A single phenylalanine, set in a helix near two isoleucines, marks the binding site on an Asp23/Gls24 family envelope stress response protein from Oscillospiraceae, the target of a 66-residue minibinder. All structures and binding effects described here are computed, and none is measured.

Target sequence: MLFKTKGELGMICVRDRAIKTIASHVACSCYGVIGLANKGIKKSFLSATDALEDAIKVTYSNGLIIDIHIYVSYGMNIQTISQNILETLTYTLNDSFGLKVNKVNVHVDGIRMDK

Starting binder: MEVVEVRLNGRTYRLRLPPSYARGVREGRFEVRQLPPPRAPRRRARAMFIILTPDGDPVLARVEPQ

Co-folded model of the target and the binder:
């Protein structure tokens, strides 16, 4: 899936890989998120801390639909975490790429006692 | 991997990038954008940048600690 945006140097293609990379960054930077719910081993130098294909799905229907699977800290308010991810990701994609976001679905796959 | 210095909004950041991306940034062929911080960040969220290319995949780079 390819999206185009205007850059300083001309048109830039935005692939779903880029959207997944941004979504991973946003989710992992939010309060209460321990990490993505993934099974993968990372082999890329640039994404050594990110495992994108197992935890994040991007589709399009009247805007981006992004599904993110996360682990959260014990005792966290899941609704609050989900709202923070949705708001940050929506703003980031719109601000950085001019992309419309339809939905952000946050799936809490587990709760961890990461102290 | 190569370290490139990028000047944005009066500040200089050091980014570690693959050689082809570092070259593109040094030569002004690739755009660098700072991603906004999350609304409720973890303590001490590090600055994150995305490198936009005309034909290739974008990459993320965290600011180098030095």

The binder's strands lay Ile50 and Leu52 against that phenylalanine, the target's Phe97, and its neighbours Ile12 and Ile22. A binder loop running through Pro36, Arg39 and Arg42 reaches the target's Tyr91, Glu87 and Ser29, respectively. Every mutation is made in the binder, on the running best, which begins as this design.

The first variant combines Arg39 to Asp, Met48 to Ala and Leu52 to Tyr, and comes out far behind in the prediction. No reliable binding mode emerges, so the causes must be inferred. Asp39 reverses the charge that pairs with the target's Glu87, Ala48 shortens the side chain resting on its His25, and Tyr52 brings a hydroxyl to its nonpolar Ile12 and Phe97.

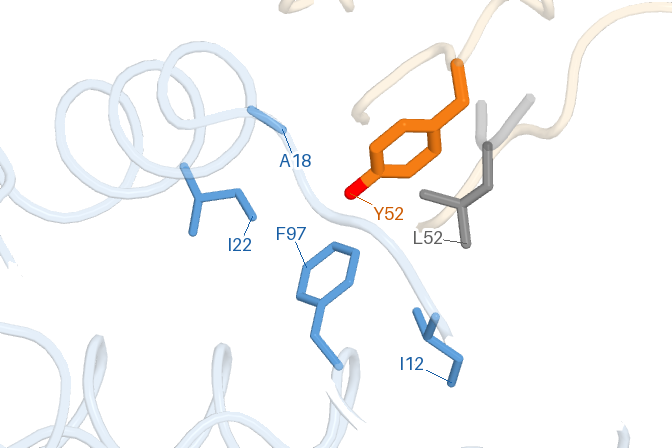
Leu52 to Tyr near the target's Ile12, Ile22 and Phe97, with the old side chain gray, the new one orange and target residues blue. Only one of the repeated predictions is pictured each time, with dashes for its possible hydrogen bonds; some don't hold up in repeat predictions, and the text doesn't count them.

Arg39 to Pro, Leu52 to Gln and Leu60 to Thr together give a large predicted loss, with no dependable placement of the binder. Proline cannot form the salt bridge to the target's Glu87. Both leucines become polar, which probably suits neither the target's Phe97, beside position 52, nor the methyl group of its Thr21, beside position 60.

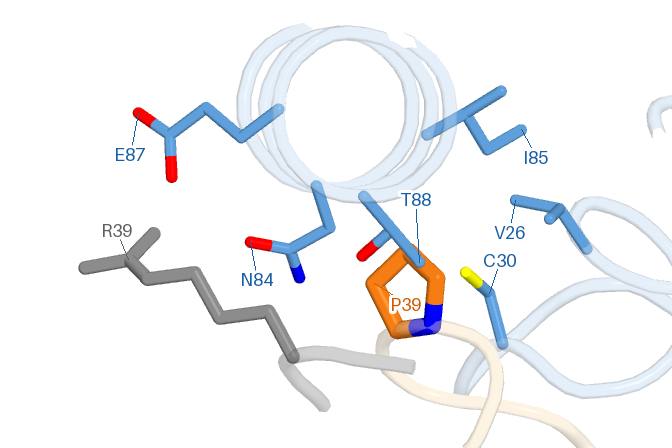
Arg39 to Pro, overlaid on the earlier pose, near the target's Asn84, Glu87 and Thr88.

With Arg39 to Asp, Pro41 to Arg and Leu52 to Phe, predicted binding is essentially unchanged, and the running best stays. Phe52 keeps leucine's contacts with the target's Ile12 and Phe97. The loop rearranges: Asp39 leaves the target's Glu87 and, with Arg41, lies against its Tyr31, while the binder's Ala40 loses its contacts. Asp39 can thus be accommodated and is unlikely to explain the first variant by itself.

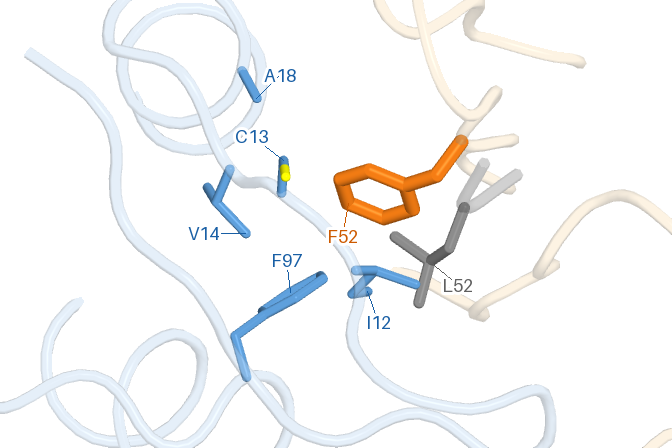
Leu52 to Phe beside the target's Ile12, Ala18 and Phe97.

Pro38 to Asn, Arg42 to Val and Thr53 to Phe are predicted to diminish binding, leaving the complex uncertain. Valine cannot replace the arginine side chain's hydrogen bond to the backbone of the target's Val33. Asn38 may also loosen the loop over the target's Ser29, while Phe53 adds bulk where threonine only grazes its Ile12.

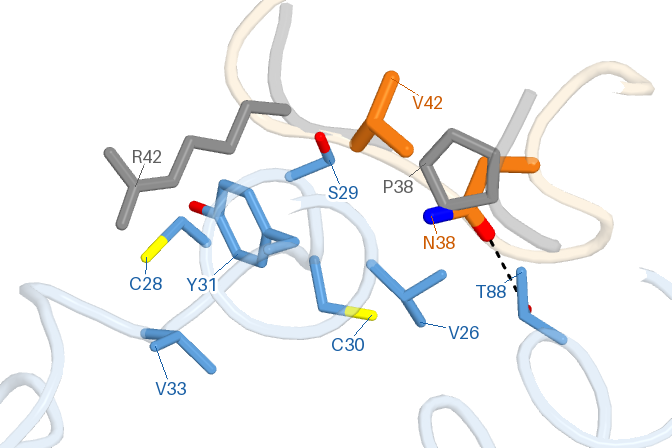
Arg42 to Val and Pro38 to Asn near the target's Ser29, Tyr31 and Val33.

A steep predicted loss follows Arg39 to Val and Pro58 to Lys, and the binder finds no settled position. Val39 gives up the salt bridge to the target's Glu87. Lys58 puts a long, charged chain where a compact ring meets the target's Ala18, and the nearby Arg15 and Arg17 may repel it.

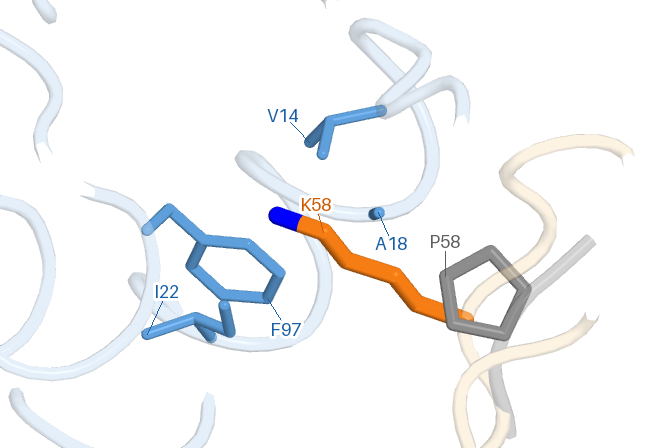
Pro58 to Lys, overlaid on the earlier pose, near the target's Val14, Ala18 and Ile22.

The variant with Gly28 to Asp, Pro41 to Tyr and Leu60 to Gln falls far behind in the prediction and yields no trustworthy complex. Gly28 and Pro41 hardly reach the target, though they may shape the binder's loops. Leu60 rests on the target's Thr21, so a polar amide there is one plausible cost.

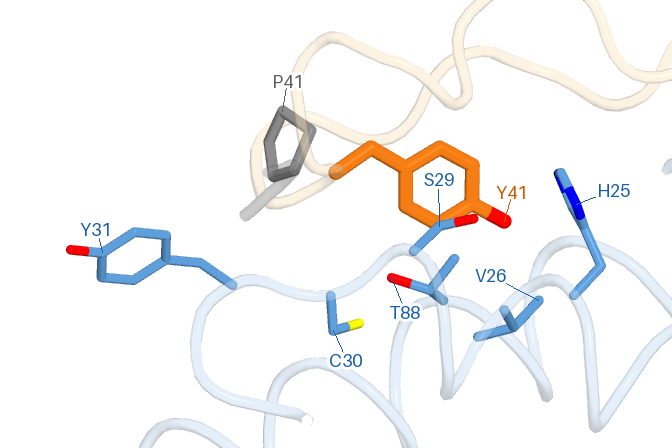
Pro41 to Tyr near the target's Ser29, Cys30 and Tyr31.

Arg46 to Glu, Ile51 to Val and Val63 to Gly bring a predicted gain, and all three enter the running best. None touches the target consistently, before or after. The binder's Arg39 and Ala40 even lose some contacts, so the interface does not explain the result.

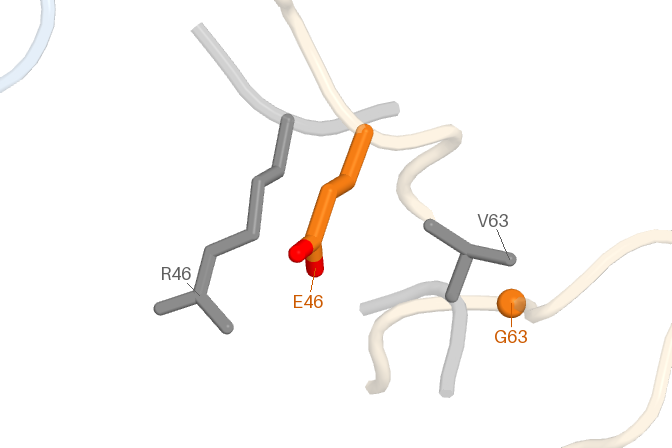
Arg46 to Glu and Val63 to Gly, with no target residue near enough to show.

Leu35 to Glu with Asp55 to Gln is predicted to diminish binding sharply, and no clear binding mode remains. Leu35 lies on the target's Ile22, where a carboxylate would shed water without an obvious partner. That seems a likelier cost than replacing Asp55, which only brushes the target's Arg15.

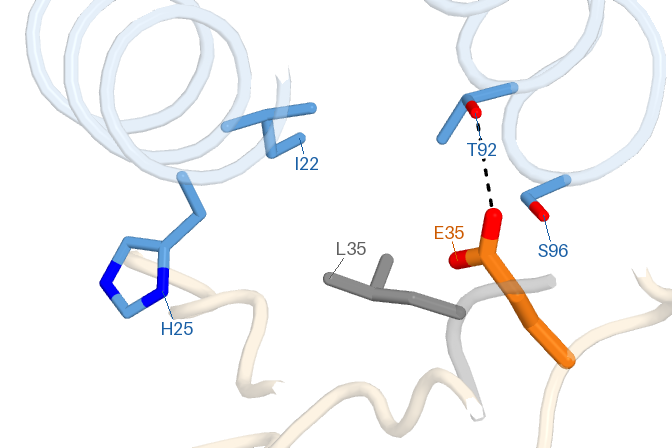
Leu35 to Glu near the target's Ile22, His25 and Thr92.

Gln34 to Phe, Leu35 to Tyr and Asp55 to Val come out far behind in the prediction, with the binder's placement unresolved. Of the three original residues, only Leu35 makes substantial contact. The space beside the target's Ile22 may favor a moderate aliphatic side chain over either a charge or a large ring.

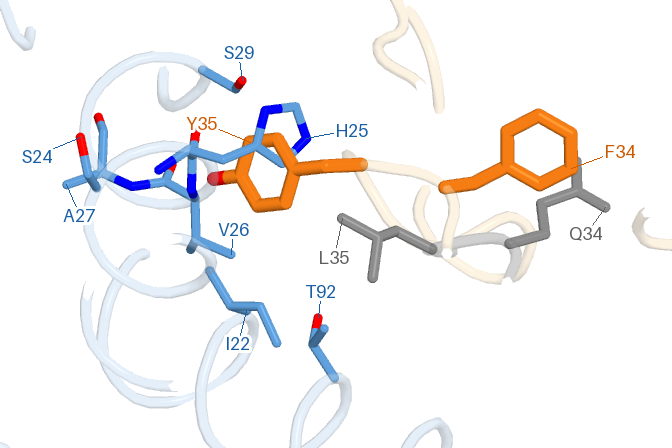
Leu35 to Tyr and Gln34 to Phe, overlaid on the earlier pose, near the target's Ile22, His25 and Thr92.

Combining Arg33 to Met, Pro41 to Met and Asp55 to Gly gives a predicted loss. Met33 trades a hydrogen bond to the backbone of the target's Ser96 for packing on its Ile12 and Phe97. Gly55 bonds to the target's Arg15, and Met41 makes no lasting contact. The binder's Pro36 leaves the target's Tyr91 and, with Leu35, gains contact with its His25. The new contacts apparently do not repay those surrendered.

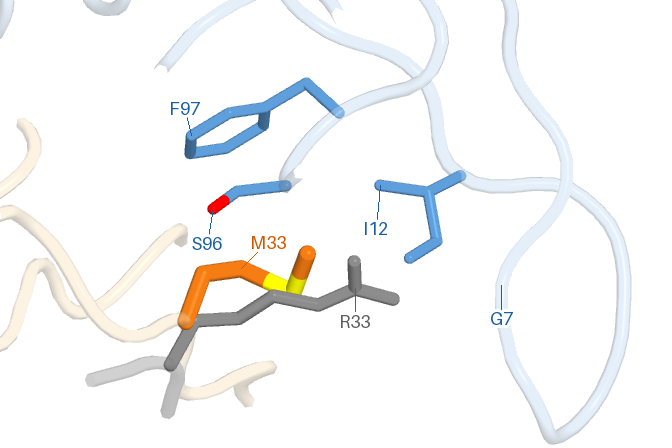
Arg33 to Met beside the target's Ile12, Ser96 and Phe97.

Pro38 to His and Leu60 to Tyr produce a large predicted loss and no convincing complex. Histidine removes the rigid ring over the target's Ser29, and tyrosine may be too bulky for leucine's place on its Thr21 and His25. Threonine, glutamine and tyrosine at position 60 have each accompanied large losses, though never as lone mutations.

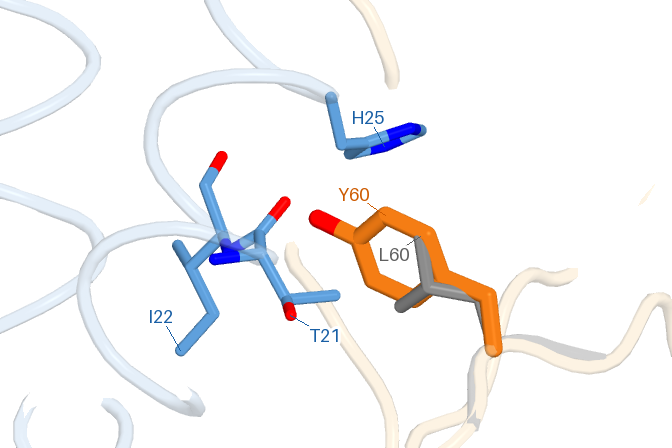
Leu60 to Tyr, overlaid on the earlier pose, near the target's Thr21, Ile22 and His25.

Gly56 to Ala with Pro58 to Arg comes out behind in the prediction. Ala56 gains contact with the target's Arg15, and several backbone hydrogen bonds appear elsewhere. However, proline touches the target's Arg17, Ala18 and Thr21, whereas Arg58 retains only Ala18. As with lysine, a long cation seems ill suited to this arginine-bearing surface.

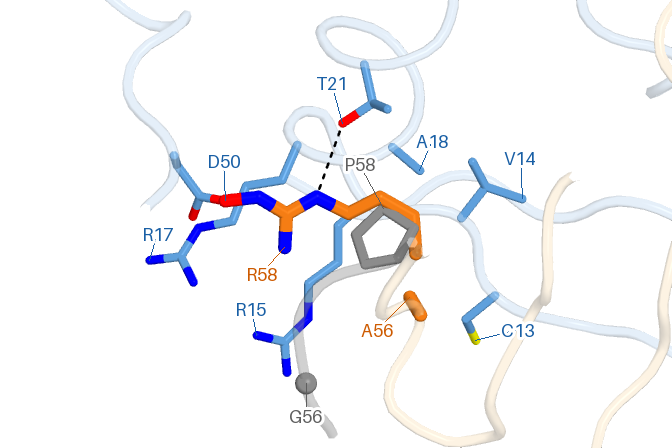
Pro58 to Arg and Gly56 to Ala near the target's Arg15, Arg17, Ala18 and Thr21.

Arg33 to Trp, Ile50 to Lys and Asp57 to Leu are predicted to diminish binding greatly, leaving no reliable arrangement. Lys50 places a charge where isoleucine meets the target's Ile22, probably a heavy penalty. Trp33 also displaces the arginine that bonds to the target's Ser96 backbone, while Leu57 removes an acid near its Arg17.

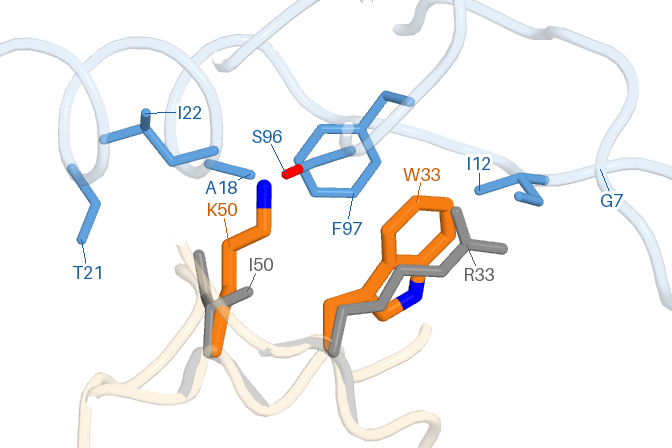
Arg33 to Trp and Ile50 to Lys, overlaid on the earlier pose, near the target's Ile22, Ser96 and Phe97.

Glu5 to Thr, Glu31 to Tyr and Arg62 to Pro come out far ahead in the prediction and join the running best. Glu31 scarcely reaches the target's Ile12, but the binder's new Tyr31 packs against both Ile12 and Phe97 and hydrogen-bonds to the Ser96 backbone. A ring with a polar tip suits such a hydrophobic patch edged by exposed backbone. The binder's Arg39 also regains contacts with the target's Glu87 and Thr88. Positions 5 and 62 make no steady contact, so the tyrosine is the likeliest contributor, although no variant isolates it.

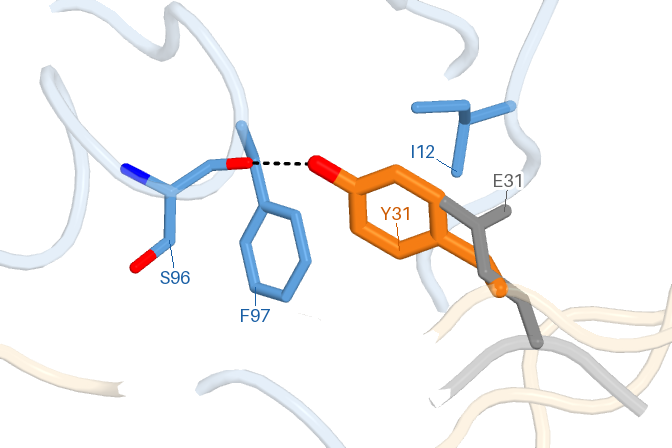
Glu31 to Tyr beside the target's Ile12, Ser96 and Phe97.

For Arg42 to Ile with Leu52 to Gln, the predicted loss is large and the binding mode uncertain. Like valine, isoleucine has no side-chain donor for the backbone of the target's Cys28 and Val33. Gln52 again sets a polar group against its Phe97, and either change could be responsible.

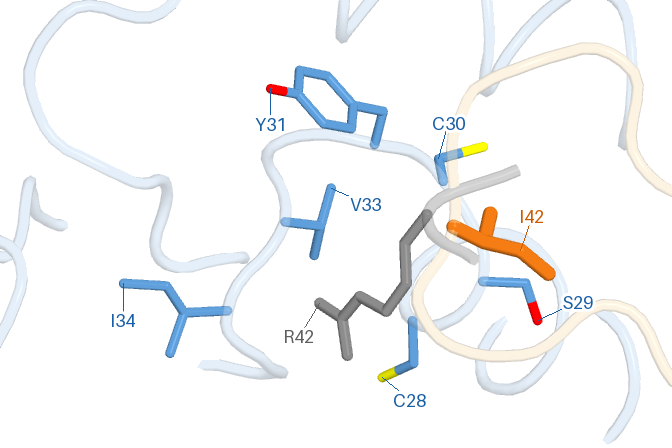
Arg42 to Ile, overlaid on the earlier pose, near the target's Cys28, Ser29 and Val33.

Pro36 to Thr, Ile50 to Leu and Gly56 to Glu fall well behind in the prediction, a large loss. Thr36 gains hydrogen bonds to the target's Asp95 and Ser96 but no longer rests on its Thr92. Leu50 preserves the contacts with the target's Ile22 and Phe97, and Glu56 only skims its Arg15. The binder's Asp57 switches its salt bridge from the target's Arg15 to Arg17, and Arg39 loses its packing on Glu87. Replacing a proline and a glycine may disturb the backbone more than the added bonds can offset.

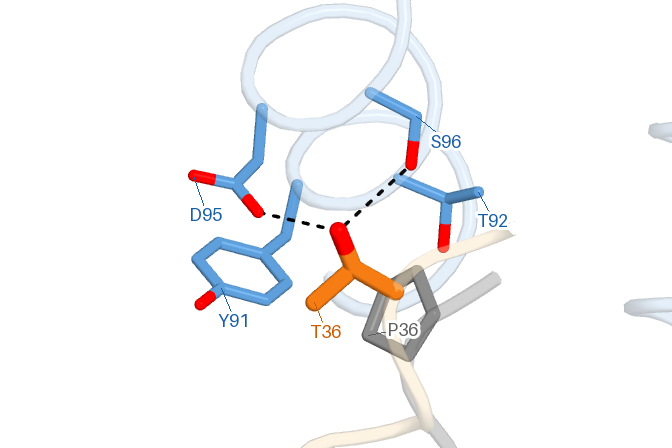
Pro36 to Thr beside the target's Tyr91, Thr92, Asp95 and Ser96.

Arg42 to Lys and Asp57 to Asn are predicted to boost binding, and both are kept. Lys42 retains arginine's hydrogen bonds to the backbone of the target's Cys28, Ser29 and Val33, and adds packing against all three and Cys30. Its smaller charged tip may fit more closely among the carbonyls. Asn57 gives up the salt bridge to the target's Arg15, which therefore appears dispensable, but the two effects cannot be separated.

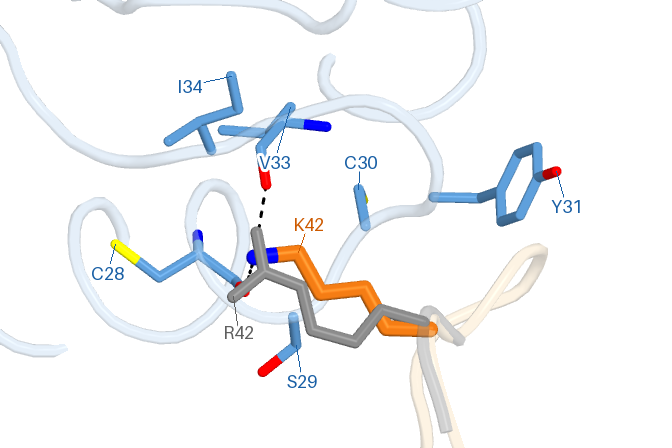
Arg42 to Lys among the target's Cys28, Ser29, Cys30 and Val33.

This variant is the overall best, far ahead of the start in the prediction and with a confidently modelled interface. It carries Thr5, Tyr31, Lys42, Glu46, Val51, Asn57, Pro62 and Gly63.

Final binder: MEVVTVRLNGRTYRLRLPPSYARGVREGRFYVRQLPPPRAPKRRAEAMFIVLTPDGNPVLAPGEPQ

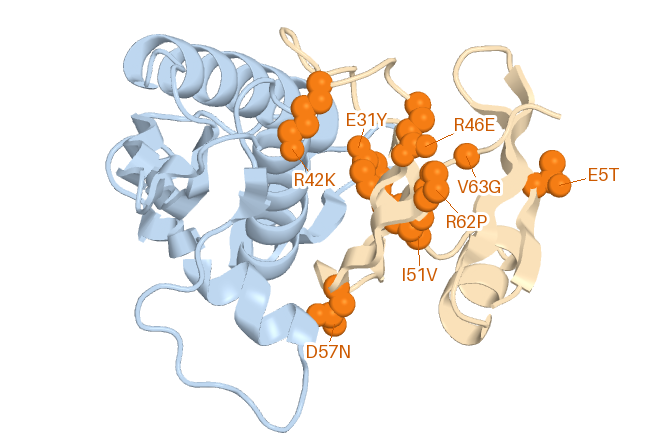
The final complex, with the target pale blue, the binder pale orange and the side chains that differ from the start as orange spheres.

The predictions favor a binder that covers the target's Ile12, Ile22 and Phe97 with nonpolar side chains: leucine at 35, isoleucine at 50, and leucine or perhaps phenylalanine at 52. At the edge of that patch they favor tyrosine at 31, reaching the target's Ser96 backbone, and arginine at 33, pairing with its Asp95. Position 42 does best with a long, positive hydrogen-bond donor for the backbone of the target's Cys28 and Val33. The binder's Pro36 on the target's Tyr91 and Thr92, Pro58 on its Arg17 and Ala18, and Met48 and Leu60 on its His25 complete the fit.

Since mutations always come in groups, the cautions are inferences. The predictions disfavor charged or polar groups at binder positions 35, 50, 52 and 60, tyrosine at 35 or 60, branched hydrophobes at 42, long cations at 58, and replacing the prolines at 36 and 38. They appear to depend less on the salt bridges to the target's Arg15 and Glu87 than on close nonpolar packing and hydrogen bonds to its backbone.